The target surface this binder covers is a set of strands bordered by loops. The strands offer greasy and aromatic side chains mixed with polar ones, while the loops offer charges and exposed backbone. The target is a TY-Chap N-terminal domain-containing protein from Actinomycetes, possibly one domain of it, and the binder is a 72-residue minibinder that meets it with two helices.

Target sequence: MDWEHFITALAEELAKLPAGALVVISEPGEGKQSRYVQFAQSSGELVGYVVYNGFLDERVRATPRGEEAIMDAGWNPPRGPHDNWWQSLGWPATSKQYRDLARAIVIALRDGYGIDDISHWRYQAWNERSGEPIELRGLGLRPR

Starting binder sequence: MSKEEKKEKLREAWEEIREAYYEIMDELRELADEVEDEEVKELIIELRFIVRQLYFEMSYMYSQAKQRIENL

Predicted structure:
């Protein structure tokens, strides 16, 4: 699956998230070796997160050039209530806004972290209040 | 105990954890905003990161536990 297809798939899935949805998309592995992105859908906003170097082992960190690419894509460094790279959309958002956020995720992974293939990455999605799993059937990744 | 009673007790315990999480995160955010020392501020930000990641893990485990109870 190429990056443009993933952008479209992710944007469509993000647009469907109910209030309370939590999503983690991560590479195989555990601890500080595993890079990831996260989403949290509240009643008023959708917040996206990209893992920050301070929480990763050196071997998987973004280079300074990579961090520049992440910032240029609109990601804010940890400050206050958001502890990874973050950005948010008011909810509900437009289709363009969801697509722009999904593109920013791809820029962070591809250009920020130098990742060229996420086909082996897995997702976890569930509702924080009900505990019910959420299926991201169109995402093109397997659940964990 | 019935399946429904098990799910309800799990839900109640989870609700307490979830509410405490949001309260804790709000308090740490306010503290980080008020602190002027950059080293202390950075530690509070890191603490909030740890708590949020733990919350994601706990919330997921709640989801998994609920699913297993439903399949009994």
């Amino acid at each position: 699956m190429d990056w443009e297809h993933f952008i479209t798939a992710l944007a469509e899935e993000l647009a469907k998230l109910p209030a309370g949805a939590l999503v983690v998309i991560s590479e195989p592995g555990e601890g500080k070796q595993s890079r990831y992105v996260q989403f949290a859908q509240s009643s008023g906003e959708l917040v996206g997160y990209v893992v920050y170097n301070g929480f990763l082992d050196e071997r998987v960190r973004a280079t300074p050039r990579g961090e520049e690419a992440i910032m240029d894509a609109g990601w804010n460094p940890p400050r206050g209530p958001h502890d990874n790279w973050w950005q948010s959309l008011g909810w509900p958002a437009t289709s363009k806004q969801y697509r722009d956020l999904a593109r920013a995720i791809v820029i962070a992974l591809r250009d920020g972290y130098g990742i060229d293939d996420i086909s082996h990455w897995r997702y976890q999605a569930w509702n924080e209040r009900s505990g019910e799993p959420i299926e991201l059937r169109g995402l093109g990744l397997r659940p964990r | 105990m019935s399946k429904e009673e098990k799910k309800e007790k799990l839900r109640e315990a989870w609700e307490e954890i979830r509410e405490a999480y949001y309260e804790i995160m709000d308090e740490l955010r306010e503290l980080a905003d008020e602190v002027e020392d950059e080293e202390v501020k950075e530690l509070i930000i890191e603490l909030r990161f740890i708590v949020r990641q733990l919350y994601f893990e706990m919330s997921y485990m709640y989801s998994q536990a609920k699913q297993r109870i439903e399949n009994l």

The binder's second helix runs from the target's Pro81 and Asp83, across its strands at Leu22, Gln38 and Trp126, to the loop spanning Glu128 to Pro133. The first helix reaches both loops. Every structure here, and every gain, loss or unchanged result, is a computational estimate rather than a measurement. Each variant is made from and compared with the current lead, initially the starting design, and edits always name binder residues.

Does the p.Ser63Thr/p.Gln67Arg/p.Glu70Gln variant enhance binding to the target? No, it greatly reduces predicted binding, and no reliable pose emerges. Binder Ser63 lies against target Trp126 and Gly131, hydrogen bonding to the glycine's backbone, and binder Gln67 rests on target Pro133. Glu70 has no steady partner. Threonine's extra methyl may crowd a close fit, though any of the edits could contribute.

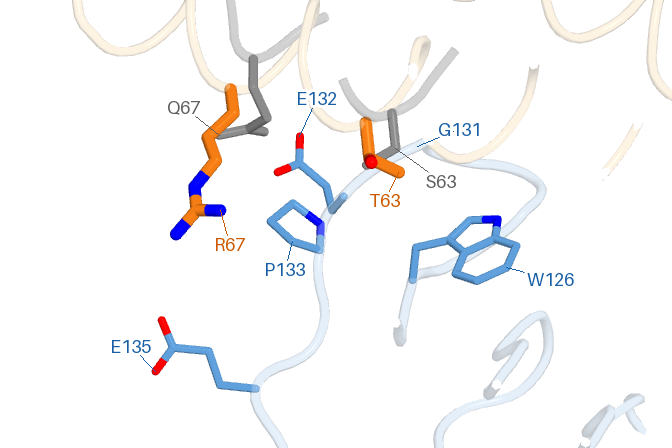
The p.Ser63Thr/p.Gln67Arg edits near target Trp126, Gly131 and Pro133, with old side chains gray, new ones orange and target residues blue. These views use one predicted model apiece and draw its polar contacts as dashes; the discussion ignores those that don't recur across predictions.

Which direction does affinity move with p.Glu46Lys/p.Ser59Asn/p.Lys66Glu? Sharply downward, by prediction, with no dependable pose. Binder Glu46 only grazes target Phe55, but Ser59 hydrogen bonds to target Trp126, and Lys66 engages target Glu132 and the Ser130 backbone. Glutamate at 66 would turn a salt bridge into repulsion, one plausible cause.

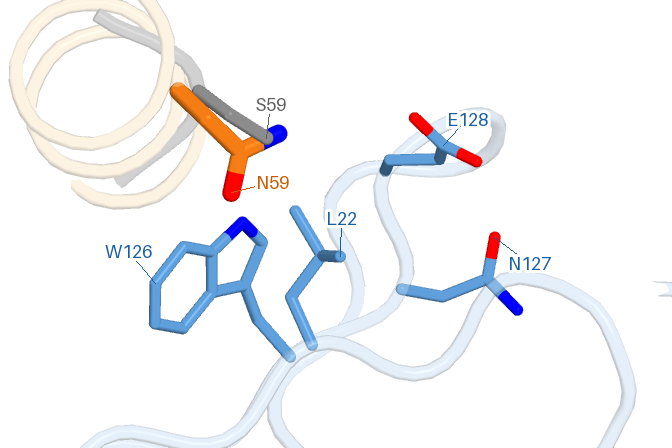
The p.Ser59Asn edit, overlaid on the earlier pose, near target Trp126 and Glu128.

How does p.Phe49Asn/p.Tyr62Phe rate as a modification? Harmful, most likely, and the modelled placement is uncertain. Binder Phe49 covers target Phe55, Asp83 and Asn84, while Tyr62 lies on target Ser130 and Gly131. The first edit removes a whole ring and the second only a hydroxyl, so suspicion falls on the first.

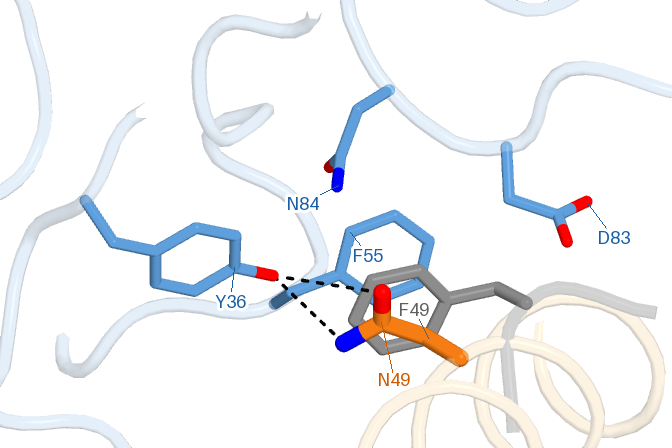
The p.Phe49Asn edit near target Phe55, Asp83 and Asn84.

Does p.Tyr22Phe/p.Tyr62Trp/p.Glu70Pro strengthen binding? No, predicted binding falls steeply, without a credible pose. Phenylalanine cannot make the hydrogen bond from binder Tyr22 to target Glu128. Tryptophan adds bulk beside the same loop, and proline tends to disrupt a helix. We cannot separate these liabilities.

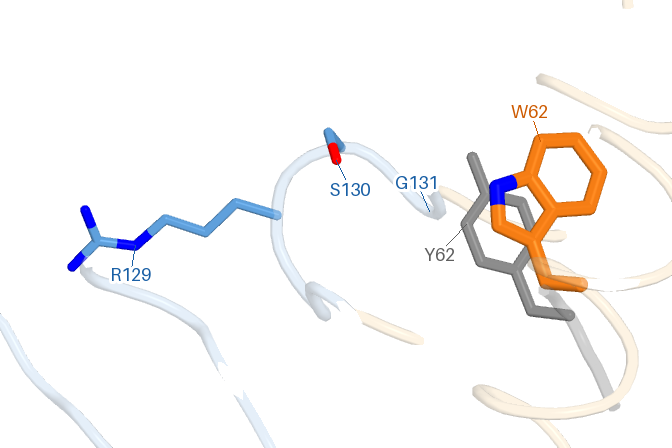
The p.Tyr62Trp edit near target Arg129, Ser130 and Gly131.

Which way does affinity go with p.Ser63Phe? Far downward in the prediction, and the binder finds no settled position. Here one edit bears the responsibility. Serine fits against target Trp126 and bonds to the Gly131 backbone, whereas phenylalanine has no hydroxyl and probably too little room.

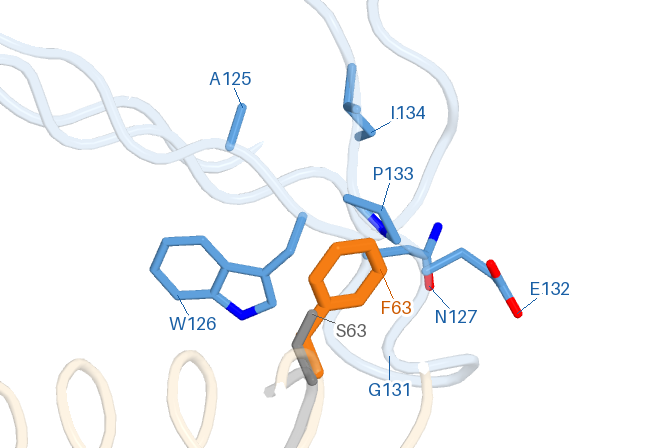
The p.Ser63Phe edit, overlaid on the earlier pose, near target Trp126, Gly131 and Pro133.

How should we rate p.Ile50Ala/p.Gln67Arg? Very harmful, most likely, with no trustworthy model of the complex. Binder Ile50 has no steady target contact, although trimming it might loosen the binder's own packing. Arginine at 67, where glutamine meets target Pro133, has now accompanied two large losses, but never alone.

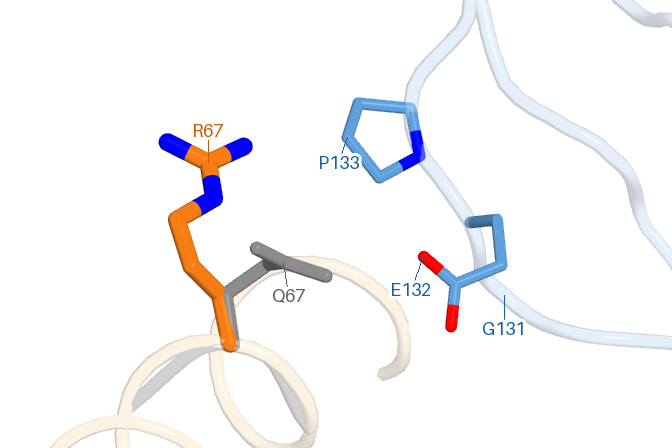
The p.Gln67Arg edit, overlaid on the earlier pose, near target Gly131, Glu132 and Pro133.

Does p.Arg18Ala/p.Arg29Tyr/p.Lys66Arg enhance binding? No, it reduces predicted binding and leaves the pose in doubt. Alanine removes the like-charge pairing of binder Arg18 with target Arg129, but also their packing. Binder Arg29 touches target Pro81, and arginine at 66 keeps the charge facing target Glu132 while changing its shape. No single cause stands out.

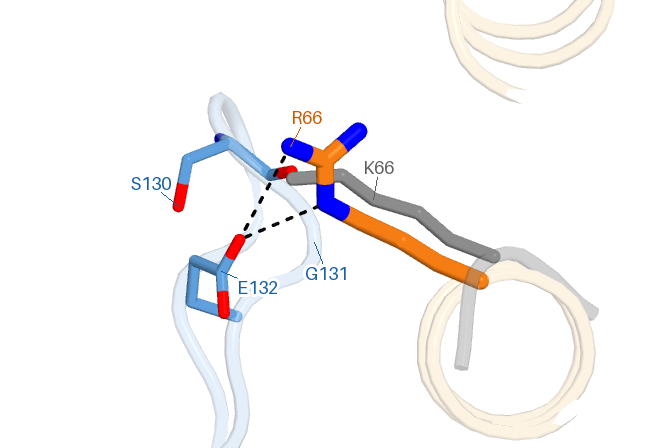
The p.Lys66Arg edit near target Ser130, Gly131 and Glu132.

Where does affinity move with p.Arg52Leu/p.Ser59Asn? Steeply downward, as computed, with no convincing pose. Binder Arg52 hydrogen bonds to target Gln38, lies against target Tyr49 and forms a salt bridge with target Asp83. Leucine can supply neither polar interaction. Asparagine at 59 may also fit poorly against target Trp126.

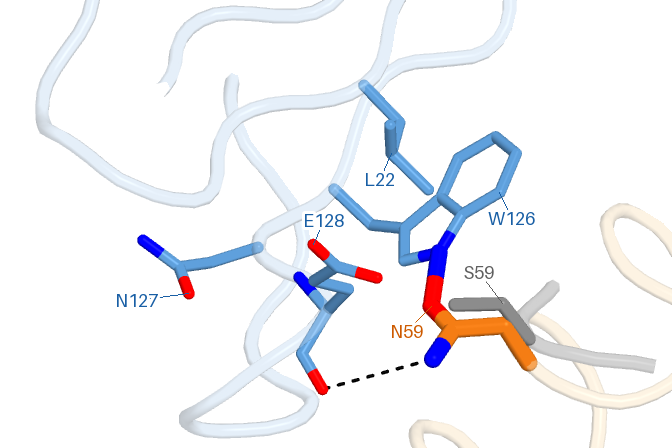
The p.Ser59Asn edit near target Leu22, Trp126 and Glu128.

How does p.Tyr55Asn/p.Glu70Gln rate? Strongly harmful, most likely, and the model cannot place the binder with confidence. Binder Tyr55 hydrogen bonds to target Glu128. Asparagine can donate such a bond too, but is probably too short to reach. The edit at 70 disturbs no steady contact.

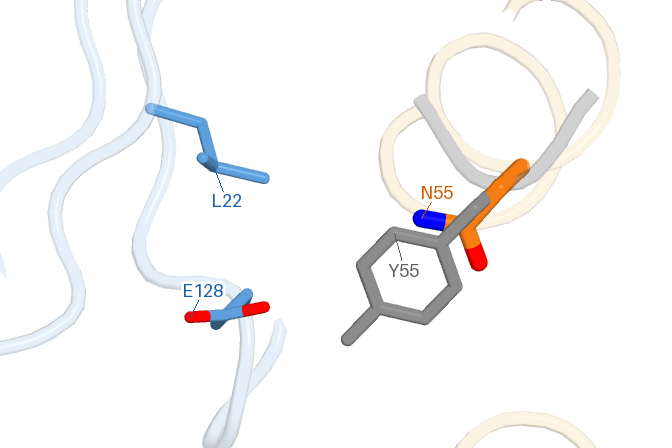
The p.Tyr55Asn edit near target Leu22 and Glu128.

Does p.Glu46Asp improve binding? No, predicted binding weakens and the pose becomes unreliable. Binder Glu46 merely brushes target Phe55 and the charge is preserved, so the contacts do not explain this. Aspartate's lower preference for helices is one possibility.

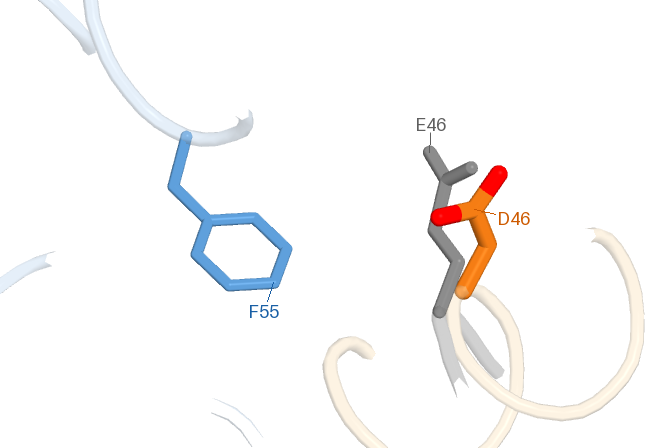
The p.Glu46Asp edit near target Phe55.

Which direction does affinity take with p.Gln53Arg? Nowhere; the prediction stays about level. Binder Gln53 gives up its hydrogen bond to target Gln38, while the arginine bonds to target Tyr36, lies on target Phe55 and pairs with Asp83. Binder Tyr60 gains a hydrogen bond to target Gln124, but binder Phe49 and Ser59 lose packing on target Phe55 and Trp126, respectively. Gains and losses apparently cancel, and the starting design remains the current lead.

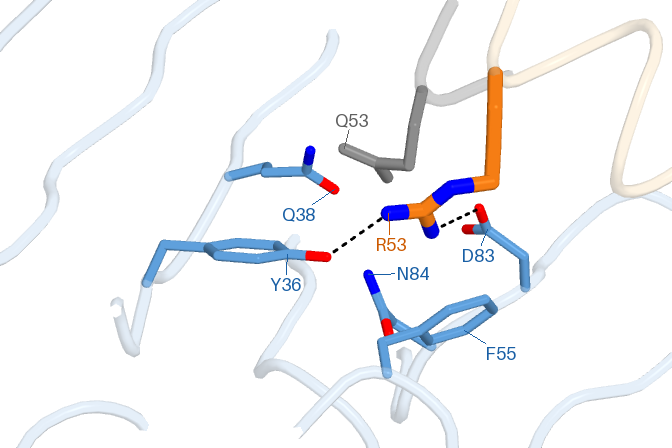
The p.Gln53Arg edit near target Tyr36, Gln38, Phe55 and Asp83.

How would we rate p.Glu46Leu/p.Tyr55Lys? Harmful, most likely, with no firm pose. Lysine might seem a natural partner for target Glu128, but its flexible chain may substitute poorly for the rigid ring that positions binder Tyr55's hydroxyl. Leucine also alters position 46, which has already proved sensitive.

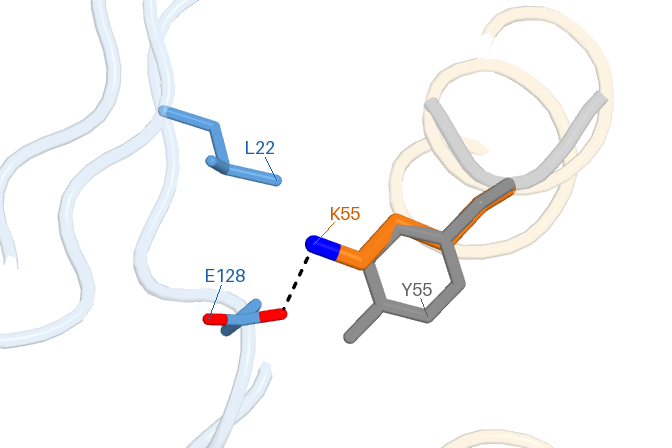
The p.Tyr55Lys edit near target Leu22 and Glu128.

Does p.Arg18Ile/p.Ile45Val/p.Arg52Pro enhance binding? No, it greatly reduces predicted binding, and no pose is dependable. Proline removes the side chain linking binder position 52 to target Gln38 and Asp83, and may kink the helix. It is the likeliest cause, although the other edits change contact with target Arg129 and a faint touch on target Pro78.

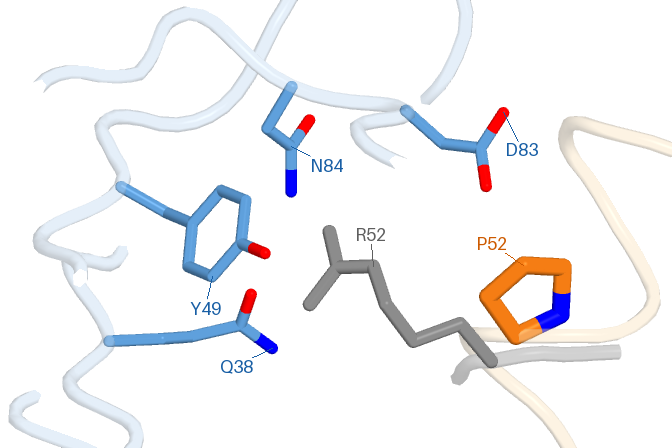
The p.Arg52Pro edit near target Gln38, Tyr49 and Asp83.

Which way does p.Ile50Leu/p.Gln53Met/p.Glu70Arg move affinity? Far downward, according to a prediction that leaves the placement unresolved. Methionine gives up binder Gln53's hydrogen bond to target Gln38, but so did arginine, without net cost. With positions 50 and 70 lacking steady partners, the contacts leave this loss largely unexplained.

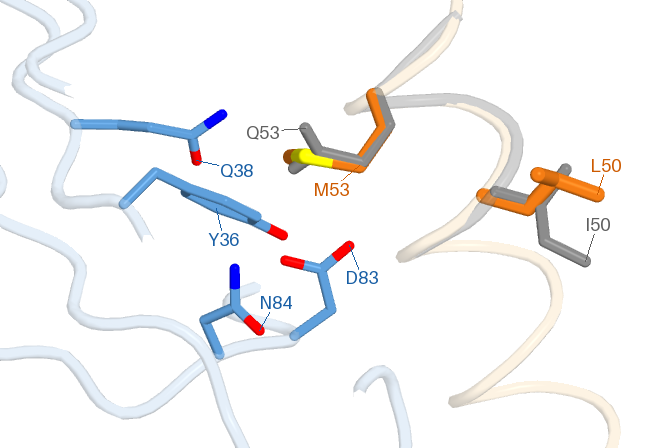
The p.Gln53Met/p.Ile50Leu edits, overlaid on the earlier pose, near target Tyr36, Gln38 and Asp83.

How does p.Ile45Tyr/p.Tyr62Phe rate? Beneficial, most likely, and both edits enter the current lead. Binder Ile45 scarcely reaches target Pro78, whereas the longer tyrosine rests on target Arg79. Phe62 keeps the packing on target Ser130 and Gly131, so the hydroxyl seems dispensable. The new contact plausibly explains the gain, though neither edit is tested alone, and the earlier loss involving Phe62 now points more firmly to p.Phe49Asn.

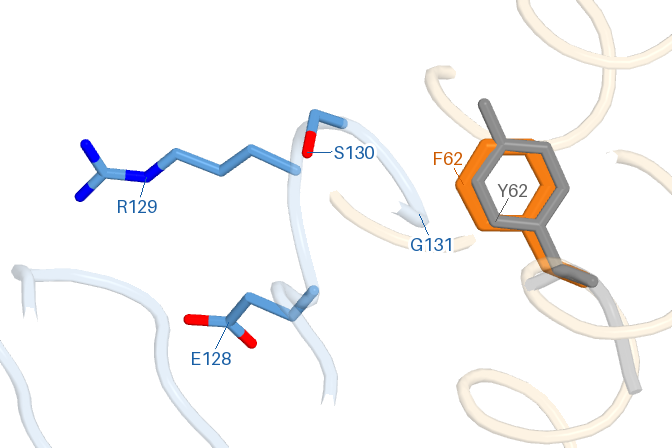
The p.Tyr62Phe edit near target Ser130 and Gly131.

Does p.Phe56Trp enhance binding? Yes, it enhances predicted binding and is carried forward. Binder Phe56 sits on target Leu22, Val24, Gln38 and Trp126. Tryptophan keeps these neighbours and reaches target Ala40 too. Fuller coverage of this largely nonpolar strand surface appears to outweigh the loss of binder Gln53's hydrogen bond to target Gln38.

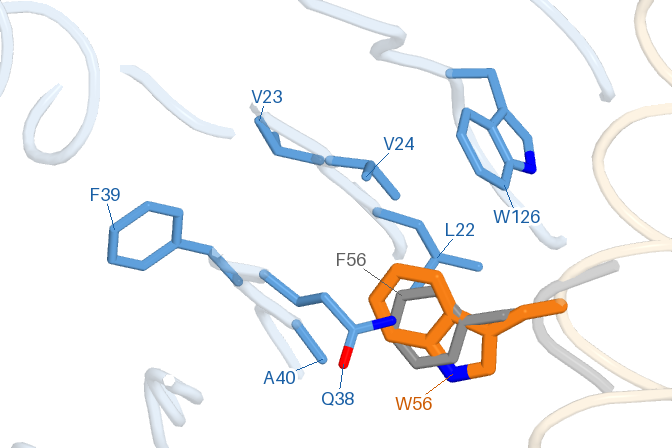
The p.Phe56Trp edit near target Leu22, Val24, Gln38, Ala40 and Trp126.

Which direction does affinity move with p.Arg18His/p.Phe49Trp/p.Phe62Leu? Downward, by prediction, so the current lead stands. Binder His18 trades target Arg129 for Glu128, and binder Trp14 gains packing along that loop. Trp49 only retains the contacts with target Phe55 and Asp83. Leu62, however, loses hold of target Ser130 and Gly131, and binder Lys66 loses its bond to the Ser130 backbone. A flat ring at 62 may help seat this end of the helix.

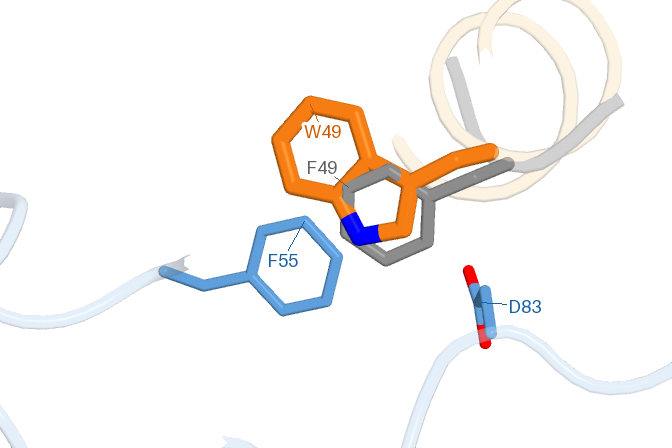
The p.Phe49Trp edit near target Phe55 and Asp83.

How does p.Arg18Tyr/p.Arg29Tyr/p.Phe49His rate? Highly beneficial, most likely, and all three edits are kept. Binder Tyr18 lies on target Glu128 and Arg129 without arginine's repulsion, and Arg129 now forms a salt bridge with binder Glu15 and touches binder Trp14. Binder Arg29 has no steady partner in the current lead, but Tyr29 covers target Gly80 and Pro81. His49 preserves ring packing on target Phe55 and Asp83 and adds a hydrogen bond to Asp83. Binder Ser59 also gains a bond to the target's Glu128 backbone, while Trp56 loses contact with target Trp126. The credit belongs to the combination.

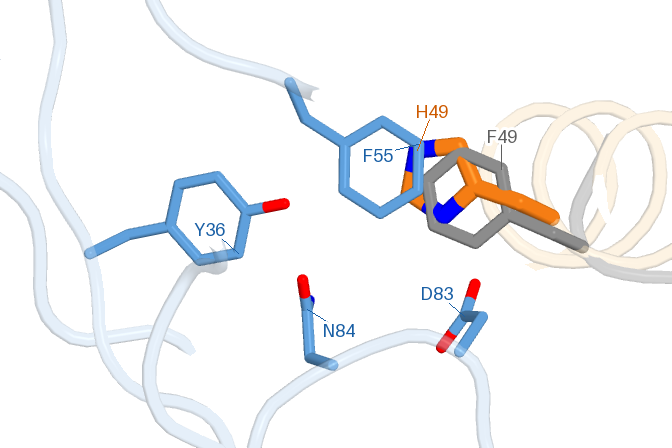
The p.Phe49His edit near target Tyr36, Phe55 and Asp83.

This variant is the best overall, with a confidently modelled interface and predicted binding far above the start. It carries p.Arg18Tyr/p.Arg29Tyr/p.Ile45Tyr/p.Phe49His/p.Phe56Trp/p.Tyr62Phe.

Final binder sequence: MSKEEKKEKLREAWEEIYEAYYEIMDELYELADEVEDEEVKELIYELRHIVRQLYWEMSYMFSQAKQRIENL

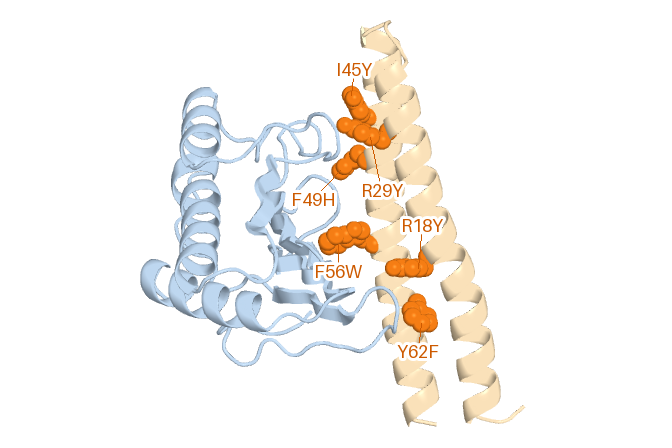
The final complex, with the target pale blue, the binder pale orange and side chains that differ from the start as orange spheres.

What, then, does this target want from a binder? Over its strands, the predictions favor a large aromatic at binder position 56, with Tyr60 and small serines at 59 and 63 against target Trp126. Around target Asp83 they favor Arg52 and a ring at 49 that can also hydrogen bond. Tyrosines at 29 and 45 finish on the target's nearby Gly80, and binder Arg48 bonds to the Pro81 backbone.

At the other loop, they favor binder Tyr22 and Tyr55 bonding to target Glu128, a neutral ring at 18 and Glu15 beside target Arg129, a phenyl ring at 62, and Lys66 facing target Glu132. Most of these preferences are inferred from grouped edits, with the clearest evidence at 56 and 63. The predictions argue against bulk at 63, aspartate at 46, prolines in the binding helix, like charges facing each other, and giving up Arg52 or the rings at 49, 55 and 62.